Interviewer: How does an antibody grip a surface where arginines and lysines mingle with acidic and aromatic side chains? Our target is a helix-turn-helix transcriptional regulator from Bacillota, possibly just one domain of it.

Target: MVHWTLHIIMGERRLKIAEVAREAGLAWETVSKIYKGQAEFVSLKTIDALCKALDCQPGDLLKRKEGV

Starting antibody Fv: VH: QVQLVQSGPEVKKPGASVKVSCKASGYTSTFDHFSWVRQAPGQGLEWLGWIFPDSGRTNYAQKFQGRVTMTTDTSTSTASMELRSLRSDDTAVYYCARGSTFAEIGGELIDVDYLDPWGQGTLVTVSS VL: DIQMTQSPVSLSASVGDRVTITCRASQSIYNYLNWYQQKPGRAPKLLIYYASTLHTGGPSRFSGRGSETEFSLTISSLQPEDFATYYCQQDLSYPLTFGQGTKLEIK

In silico complex, binder last:
Amino acid sequence: MVHWTLHIIMGERRLKIAEVAREAGLAWETVSKIYKGQAEFVSLKTIDALCKALDCQPGDLLKRKEGV
Amino acid sequence: QVQLVQSGPEVKKPGASVKVSCKASGYTSTFDHFSWVRQAPGQGLEWLGWIFPDSGRTNYAQKFQGRVTMTTDTSTSTASMELRSLRSDDTAVYYCARGSTFAEIGGELIDVDYLDPWGQGTLVTVSS
Amino acid sequence: DIQMTQSPVSLSASVGDRVTITCRASQSIYNYLNWYQQKPGRAPKLLIYYASTLHTGGPSRFSGRGSETEFSLTISSLQPEDFATYYCQQDLSYPLTFGQGTKLEIK
């Protein structure tokens, strides 16, 4: 299954959802849903905005997990 | 359980500096921070900032930027806060508290930052 | 900075009363609101977090409600040990900010 890993990056960097949303130019609710692992449909523009704000790659926001 | 024990009371003159220490015992997560909060006599609570012990990253409230320095010593599980250029209105009880940067609530991960537990407090008196 | 305003500033009540304390944020903070209880000479103690989640081991007579800008703390049947000062605190963004406190006194 594919999972969001945004909360890991944010925890490691000590960032709040509100800070990331502001830096990425995204609605708080959009970032909050991704943080919670609840977003099932996001645009490539949203992924790009997060990557720019966090200076990361799309693969840092998503992982495929088969078991452990 | 985490317990926070703070250094004893201090009496200082205006212009001096004070350093308050806070020793943690028990388990802490790498996502936990130490916050410092003060309370002037008969007054409310004012957050000064936090420090993350692993990285040494800090976030100071703008009011204290330039006057406060927070440090940790991981070998002794001790956080310290130094406040410089003291004024009489810096007279307060200074608390350390553990902050968590997330919690799981109803199966959802939320980026909370509540403070629990708190140290017993350290009275700093600044008088001429 | 997000300003937190509590009302009333002080309140007198009797044991057994139902008491409600309110907290207003200067902007939406969603559910990012915590409540603390502080007795004289003691450190604050976490009571409720994320607007309505009772801290582990806290008395069930305490409940939190609200979202966005308007929040309340209710004590359903006041006990002698509940006479204290109560603070709300937002944790949506830094700096963390507290309400000015509500002192609950015995009538």
């Amino acid at each position: 299954m594919v999972h969001w890993t945004l909360h890991i990056i944010m925890g490691e960097r000590r960032l709040k959802i509100a800070e990331v949303a502001r830096e990425a130019g995204l609605a708080w609710e959009t970032v909050s849903k991704i943080y919670k692992g609840q977003a099932e449909f996001v645009s490539l523009k949203t992924i790009d905005a997060l990557c720019k704000a966090l200076d990361c790659q799309p693969g840092d926001l998503l992982k495929r997990k088969e078991g452990v | 359980q985490v317990q926070l024990v703070q250094s004893g009371p201090e009496v200082k003159k205006p212009g001096a500096s004070v350093k308050v220490s806070c020793k943690a015992s028990g388990y802490t997560s790498t996502f936990d921070h130490f916050s410092w909060v003060r309370q002037a006599p008969g007054q409310g609570l004012e957050w000064l900032g936090w420090i993350f012990p692993d990285s040494g990253r800090t976030n100071y409230a703008q009011k204290f930027q330039g006057r406060v320095t927070m440090t940790t010593d991981t070998s002794t599980s001790t956080a310290s806060m130094e406040l410089r250029s003291l004024r009489s209105d810096d007279t307060a009880v200074y608390y350390c508290a553990r902050g968590s940067t997330f919690a799981e609530i109803g199966g959802e991960l939320i980026d909370v930052d509540y403070l629990d537990p708190w140290g017993q407090g350290t009275l700093v008196t600044v008088s001429s | 900075d997000i300003q937190m305003t509590q009302s009333p500033v002080s309140l007198s009540a009797s044991v057994g009363d139902r008491v409600t304390i309110t907290c207003r944020a200067s902007q939406s903070i969603y559910n990012y609101l915590n409540w603390y209880q502080q007795k004289p000479g003691r450190a604050p103690k976490l009571l409720i977090y994320y607007a309505s989640t009772l801290h582990t081991g806290g008395p069930s007579r305490f409940s939190g409600r609200g979202s966005e800008t308007e929040f309340s703390l209710t004590i359903s049947s006041l006990q002698p040990e509940d006479f204290a000062t109560y603070y709300c605190q937002q944790d949506l963004s830094y700096p963390l900010t507290f309400g000015q406190g509500t002192k609950l006194e015995i009538k």

Designer: It has to match both charge and shape. All structures and binding outcomes here are computed, not measured. H: and L: mark the antibody's heavy and light chains, each numbered sequentially, and unprefixed residues belong to the target. Each mutant is compared with the reference, the best design so far.

Interviewer: Should H:S55V + H:D111G be avoided?

Designer: Yes, predicted binding drops sharply, and no reliable pose emerges. H:Ser55 in CDR-H2 only grazes Arg14. H:Asp111 in CDR-H3, however, forms a salt bridge and a backbone hydrogen bond with Lys16, bonds to the Ile17 backbone, and rests against Ile17 and Tyr35. Losing that carboxylate is the likelier cause, though the replacements are not separated.

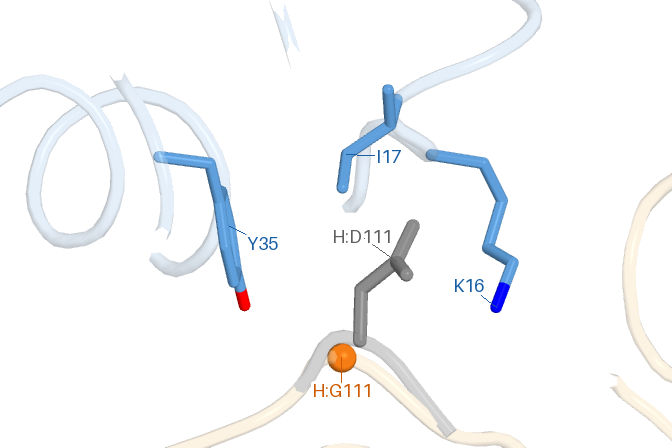
H:D111G overlaid on the earlier pose near Lys16, Ile17 and Tyr35, with the old side chain gray, the new orange and target residues blue. Dashes in these pictures mark polar contacts in a single prediction; the text goes by what most predictions agree on, which may be fewer bonds.

Interviewer: What is the expected binding outcome of L:L96F?

Designer: Probably improved binding, and this mutant becomes the reference. Neither leucine nor phenylalanine at this CDR-L3 position touches the target steadily, so contacts don't explain the gain.

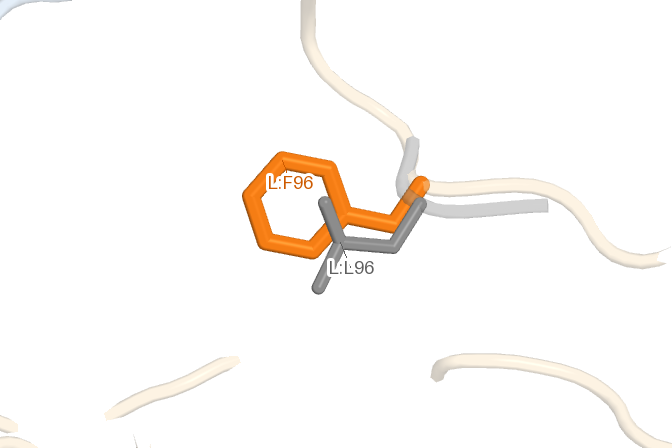
L:L96F, with no target residue near enough to draw.

Interviewer: Is the effect of L:Y30G + L:N31S on affinity positive, negative, or null?

Designer: Strongly negative in the prediction, with no dependable pose. In CDR-L1, L:Tyr30 lies against Trp28, while L:Asn31 makes no lasting contact. Glycine removes the ring and loosens the backbone, a plausible cause, although both positions change together.

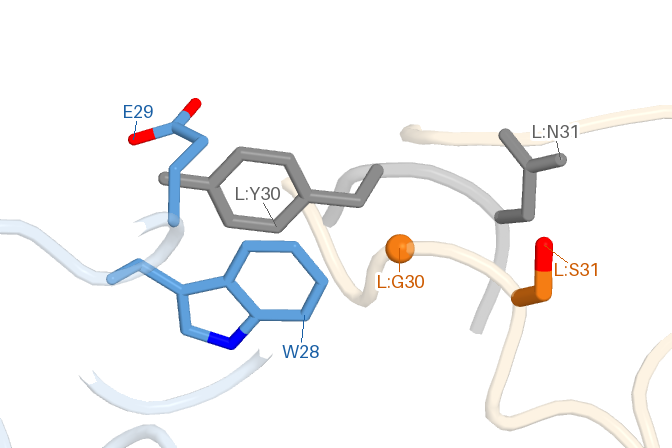
L:Y30G + L:N31S beside Trp28 and Glu29.

Interviewer: If we make H:R57Q, do we lose affinity?

Designer: Yes, predicted affinity falls steeply, and the placement becomes uncertain. H:Arg57 in CDR-H2 leans on Arg13 and hydrogen-bonds to its backbone. In this reference, the shorter glutamine may be unable to supply that support.

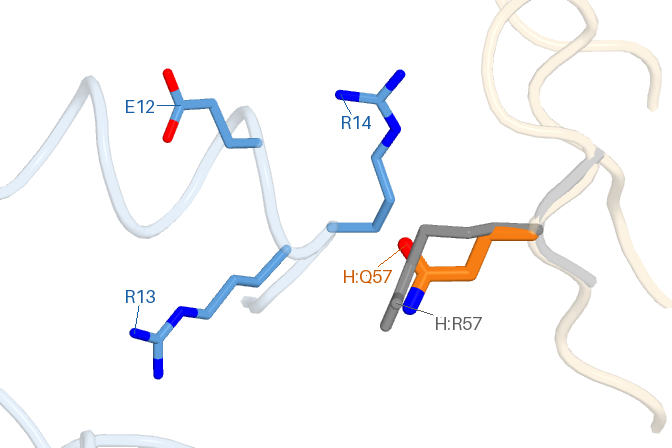
H:R57Q overlaid on the earlier pose near Glu12, Arg13 and Arg14.

Interviewer: Should we avoid H:D113F?

Designer: In this reference, yes: modelled binding is far weaker, without a trustworthy pose. H:Asp113 in CDR-H3 only brushes Lys16, so the contacts hardly account for it. The surrounding loops may not accommodate a bulky ring as they stand.

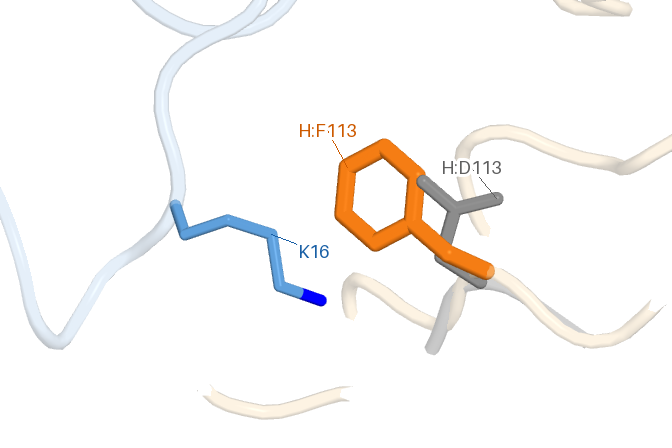
H:D113F overlaid on the earlier pose near Lys16.

Interviewer: What should we expect from H:S55A + L:S93G?

Designer: Probably diminished binding. Position H:55 has no steady contact before or after, while CDR-L3 gives up the faint touch of L:Ser93 on Ala18. H:Arg57 also stops resting on Arg13. Both replacements remove a hydroxyl and might unsettle their loops, but neither can be singled out.

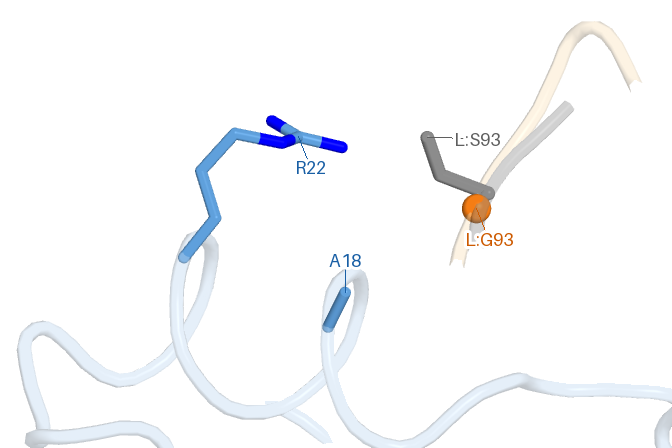
L:S93G near Ala18 and Arg22.

Interviewer: Is H:T30I + L:Y32R positive, negative, or null for affinity?

Designer: Very negative, as computed, with no convincing pose. H:Thr30 in CDR-H1 makes a backbone hydrogen bond to Arg14, and L:Tyr32 in CDR-L1 sits against Trp28. Isoleucine could disturb the former, while arginine trades an aromatic ring for positive charge near an already basic site. Either could be responsible.

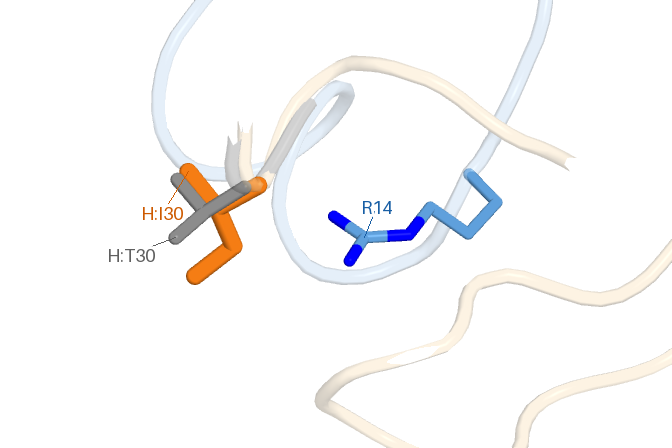
H:T30I overlaid on the earlier pose near Arg14.

Interviewer: Do we lose affinity with H:F31Y + H:F52G?

Designer: No, we are predicted to gain it, giving a new reference. H:Phe31 in CDR-H1 lies against Gly11, whereas the tyrosine makes a backbone hydrogen bond to Arg14, as H:Asp32 now does too. In CDR-H2, glycine gives up the contact between H:Phe52 and Arg14. Removing that ring may let the arginine settle against CDR-H1, but the credit belongs to the pair.

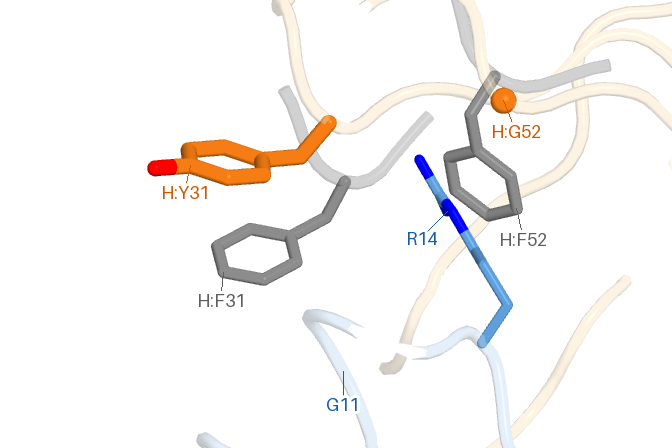
H:F31Y + H:F52G with Gly11 and Arg14.

Interviewer: Should H:L109Q + L:Y30Q be avoided?

Designer: Yes, expected binding drops a long way. H:Leu109 in CDR-H3 touches His7 and Tyr35, and glutamine keeps only Tyr35. L:Gln30 still meets Trp28, and H:Ile110 gains contact with Lys36. Polar amides probably cover these ring faces less well than leucine and tyrosine do.

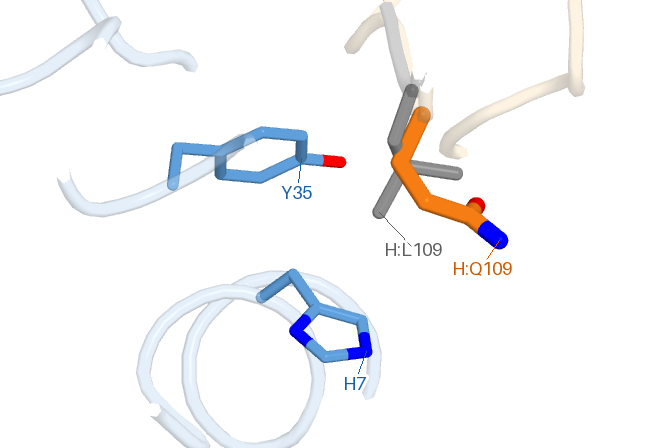
H:L109Q near His7 and Tyr35.

Interviewer: What is the likely outcome of L:Y94T?

Designer: Binding is predicted to improve, so this becomes the reference. L:Tyr94 in CDR-L3 bonds to the Arg14 backbone and rests on Lys16 and Glu19. Threonine instead hydrogen-bonds to Glu19 through both backbone and side chain. L:Ser93 now meets Glu19 and L:Phe96 reaches Lys16, although L:Leu92 leaves Trp28. The smaller residue seems to let the loop reseat around the glutamate.

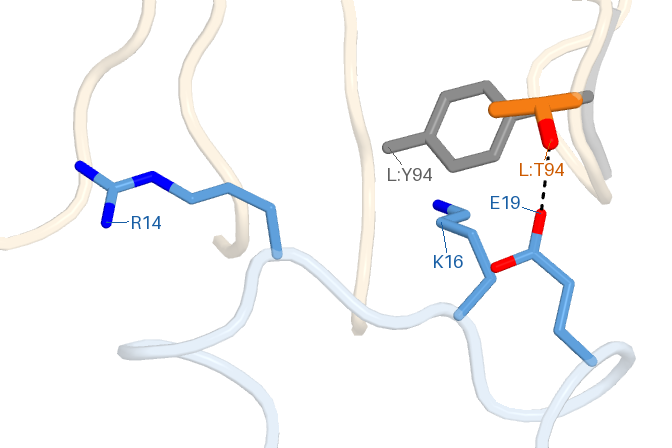
L:Y94T with Arg14, Lys16 and Glu19.

Interviewer: Is the effect of H:R57K + L:Y32L positive, negative, or null?

Designer: Heavily negative for predicted affinity. H:Arg57 here lies against the like-charged Arg13, and lysine bonds to that residue's backbone instead. Leucine scarcely reaches Trp28, which L:Tyr32 covers. L:Leu92 regains Trp28 and H:Asp111 presses against Lys16, but the aspartate loses its backbone bond there. Packing of H:Thr101 on Arg14 and H:Glu108 on Lys36 also disappears. The missing ring may matter, though it isn't tested alone.

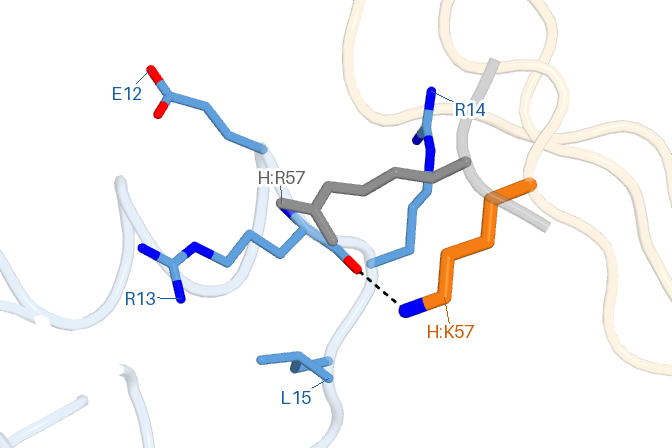
H:R57K near Glu12, Arg13, Arg14 and Leu15.

Interviewer: If we make H:R57Q + H:D113F, do we lose affinity?

Designer: No, computed affinity rises, and both enter the reference. Glutamine has no steady contact here but removes the positive charge beside Arg13. Where H:Asp113 only skims Lys16, phenylalanine lies against both Arg14 and Lys16, while H:His33 lets go of Arg14. A ring suits the long hydrocarbon stems of those side chains.

Each replacement alone did badly earlier. They may need each other, or the intervening H:F31Y, H:F52G and L:Y94T may have changed what fits.

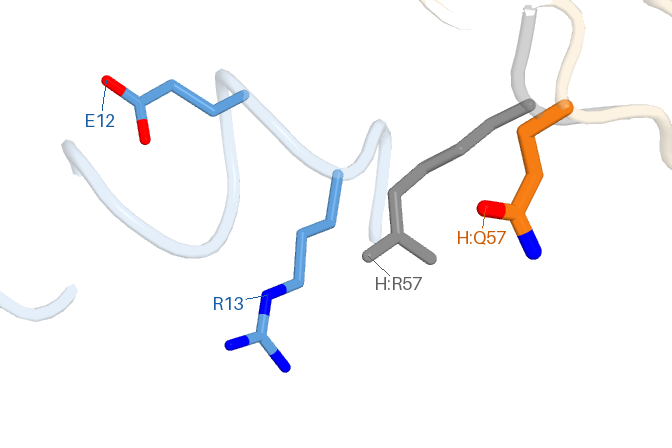
H:R57Q near Glu12 and Arg13.

Interviewer: Should we avoid H:E104I + H:I110T?

Designer: No, the pair boosts predicted binding and is carried forward. Both sit in CDR-H3. Position H:104 has no steady target contact either way. H:Ile110 grazes Tyr35 and Lys36, and threonine grazes only Tyr35. The contacts leave this improvement unexplained.

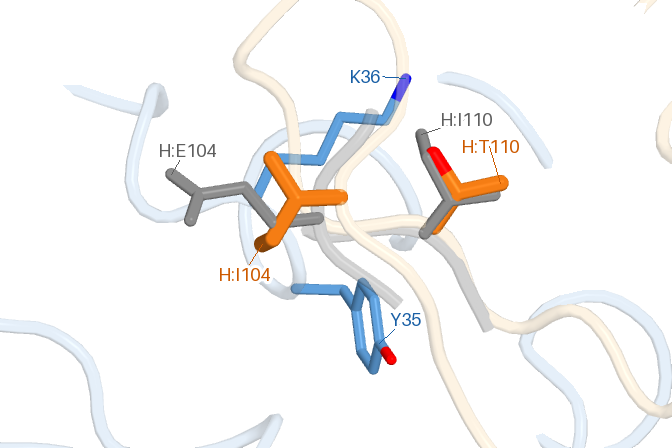
H:E104I + H:I110T with Tyr35 and Lys36.

Interviewer: What binding outcome is expected for H:F113I?

Designer: Probably much diminished binding. Isoleucine keeps Lys16 but loses Arg14. The salt bridge from H:Asp54 to Arg14 also goes, as does the packing of H:Glu108 on Lys36. Hydrophobicity alone seems insufficient: the flat ring may hold the arginine in place for its other partners.

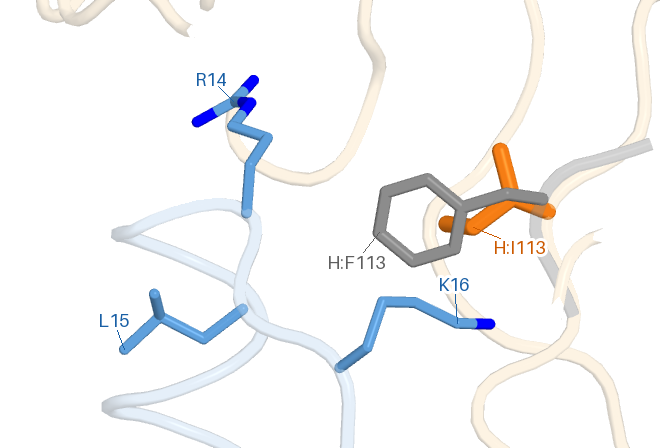
H:F113I near Arg14, Leu15 and Lys16.

Interviewer: Is H:P53A + H:D111T positive, negative, or null?

Designer: Sharply negative for modelled binding, with no credible pose. H:Pro53 hardly touches Arg14, though it may stiffen CDR-H2. Threonine cannot reproduce the salt bridge from H:Asp111 to Lys16. That echoes the glycine mutant, but again a second replacement clouds the attribution.

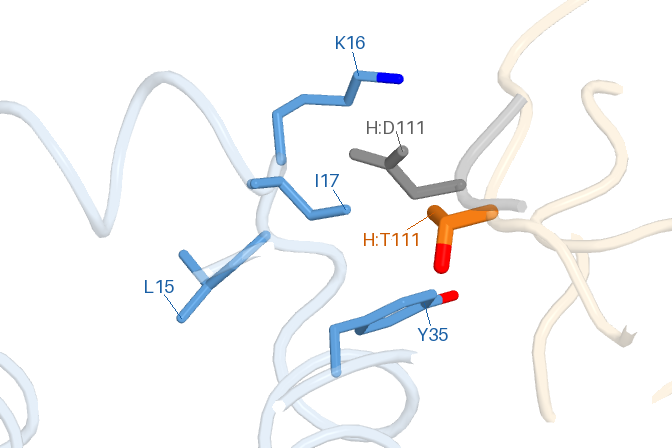
H:D111T overlaid on the earlier pose near Leu15, Lys16, Ile17 and Tyr35.

Interviewer: Do we lose affinity by making H:F113N + L:L92Y?

Designer: Yes, predicted affinity falls greatly, and the pose shifts. Asparagine loses the ring's contacts with Arg14 and Lys16, and tyrosine loses the one L:Leu92 makes with Ala18. H:Gln57, which engages Arg13 in the current reference, lets go, and H:Glu108 no longer rests on Lys36. The small polar residue, the bulkier tyrosine or both could be responsible.

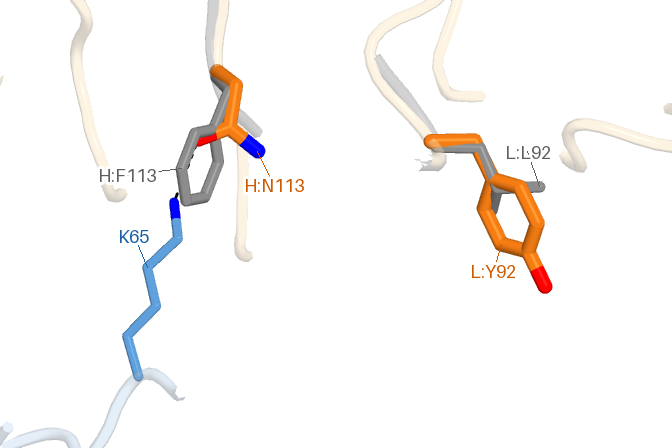
H:F113N + L:L92Y near Lys65, with the old binder overlaid on the new pose.

Interviewer: Should H:S55E be avoided?

Designer: Yes, computed binding drops markedly. Serine lightly touches Arg14, whereas glutamate finds no steady partner, and neighboring H:Asp54 loses its salt bridge to Arg14. Adjacent carboxylates may repel each other and distort the loop, so adding acid near an arginine need not help.

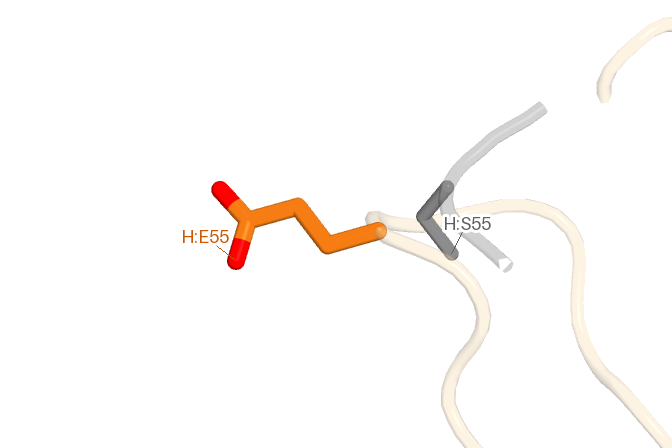
H:S55E, with the old binder overlaid on the new pose and no target residue near enough to draw.

Interviewer: Which design is best overall?

Designer: The one carrying H:F31Y + H:F52G + H:R57Q + H:E104I + H:I110T + H:D113F + L:Y94T + L:L96F. Its predicted binding is far better than the starting antibody's, and its interface is modelled with confidence.

Final sequence: VH: QVQLVQSGPEVKKPGASVKVSCKASGYTSTYDHFSWVRQAPGQGLEWLGWIGPDSGQTNYAQKFQGRVTMTTDTSTSTASMELRSLRSDDTAVYYCARGSTFAIIGGELTDVFYLDPWGQGTLVTVSS VL: DIQMTQSPVSLSASVGDRVTITCRASQSIYNYLNWYQQKPGRAPKLLIYYASTLHTGGPSRFSGRGSETEFSLTISSLQPEDFATYYCQQDLSTPFTFGQGTKLEIK

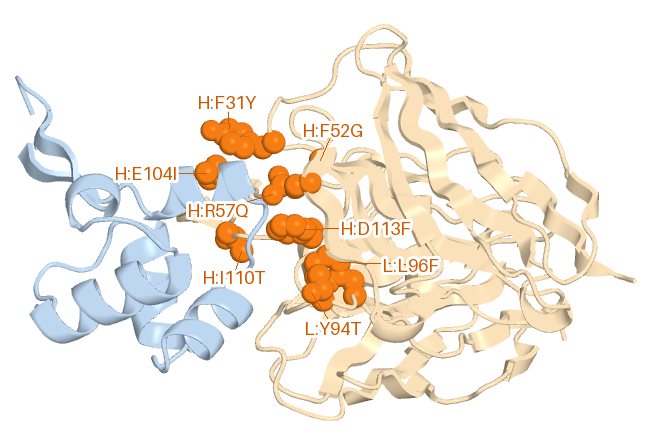
The final complex, with the target pale blue, the binder pale orange and side chains that differ from the start as orange spheres.

Interviewer: So what does this target want from a binder?

Designer: The predictions favor surrounding Arg14 and Lys16 with well-placed acids and rings. Arg14 takes a salt bridge from H:Asp54, hydrogen bonds from H:Gln57 and the backbones of H:Thr30 and H:Asp32, and packing from H:Trp50 and H:Thr101. Lys16 pairs with H:Asp111 and meets L:Phe96 and the L:Asp91 backbone. In this setting, an aromatic ring at H:113 spans both.

Around that center, they favor tyrosines at L:30 and L:32 for Trp28, leucine at H:109 for His7 and Tyr35, and glutamate at H:108 for Lys36 and Gln38. Glu19 suits a small hydrogen-bonding residue at L:94.

They disfavor another acid beside H:Asp54 and combinations that remove H:Asp111, the light-chain rings on Trp28 or the ring at H:113. Much of this evidence comes from paired replacements, and a replacement predicted to hurt in one setting can be part of a gain in another.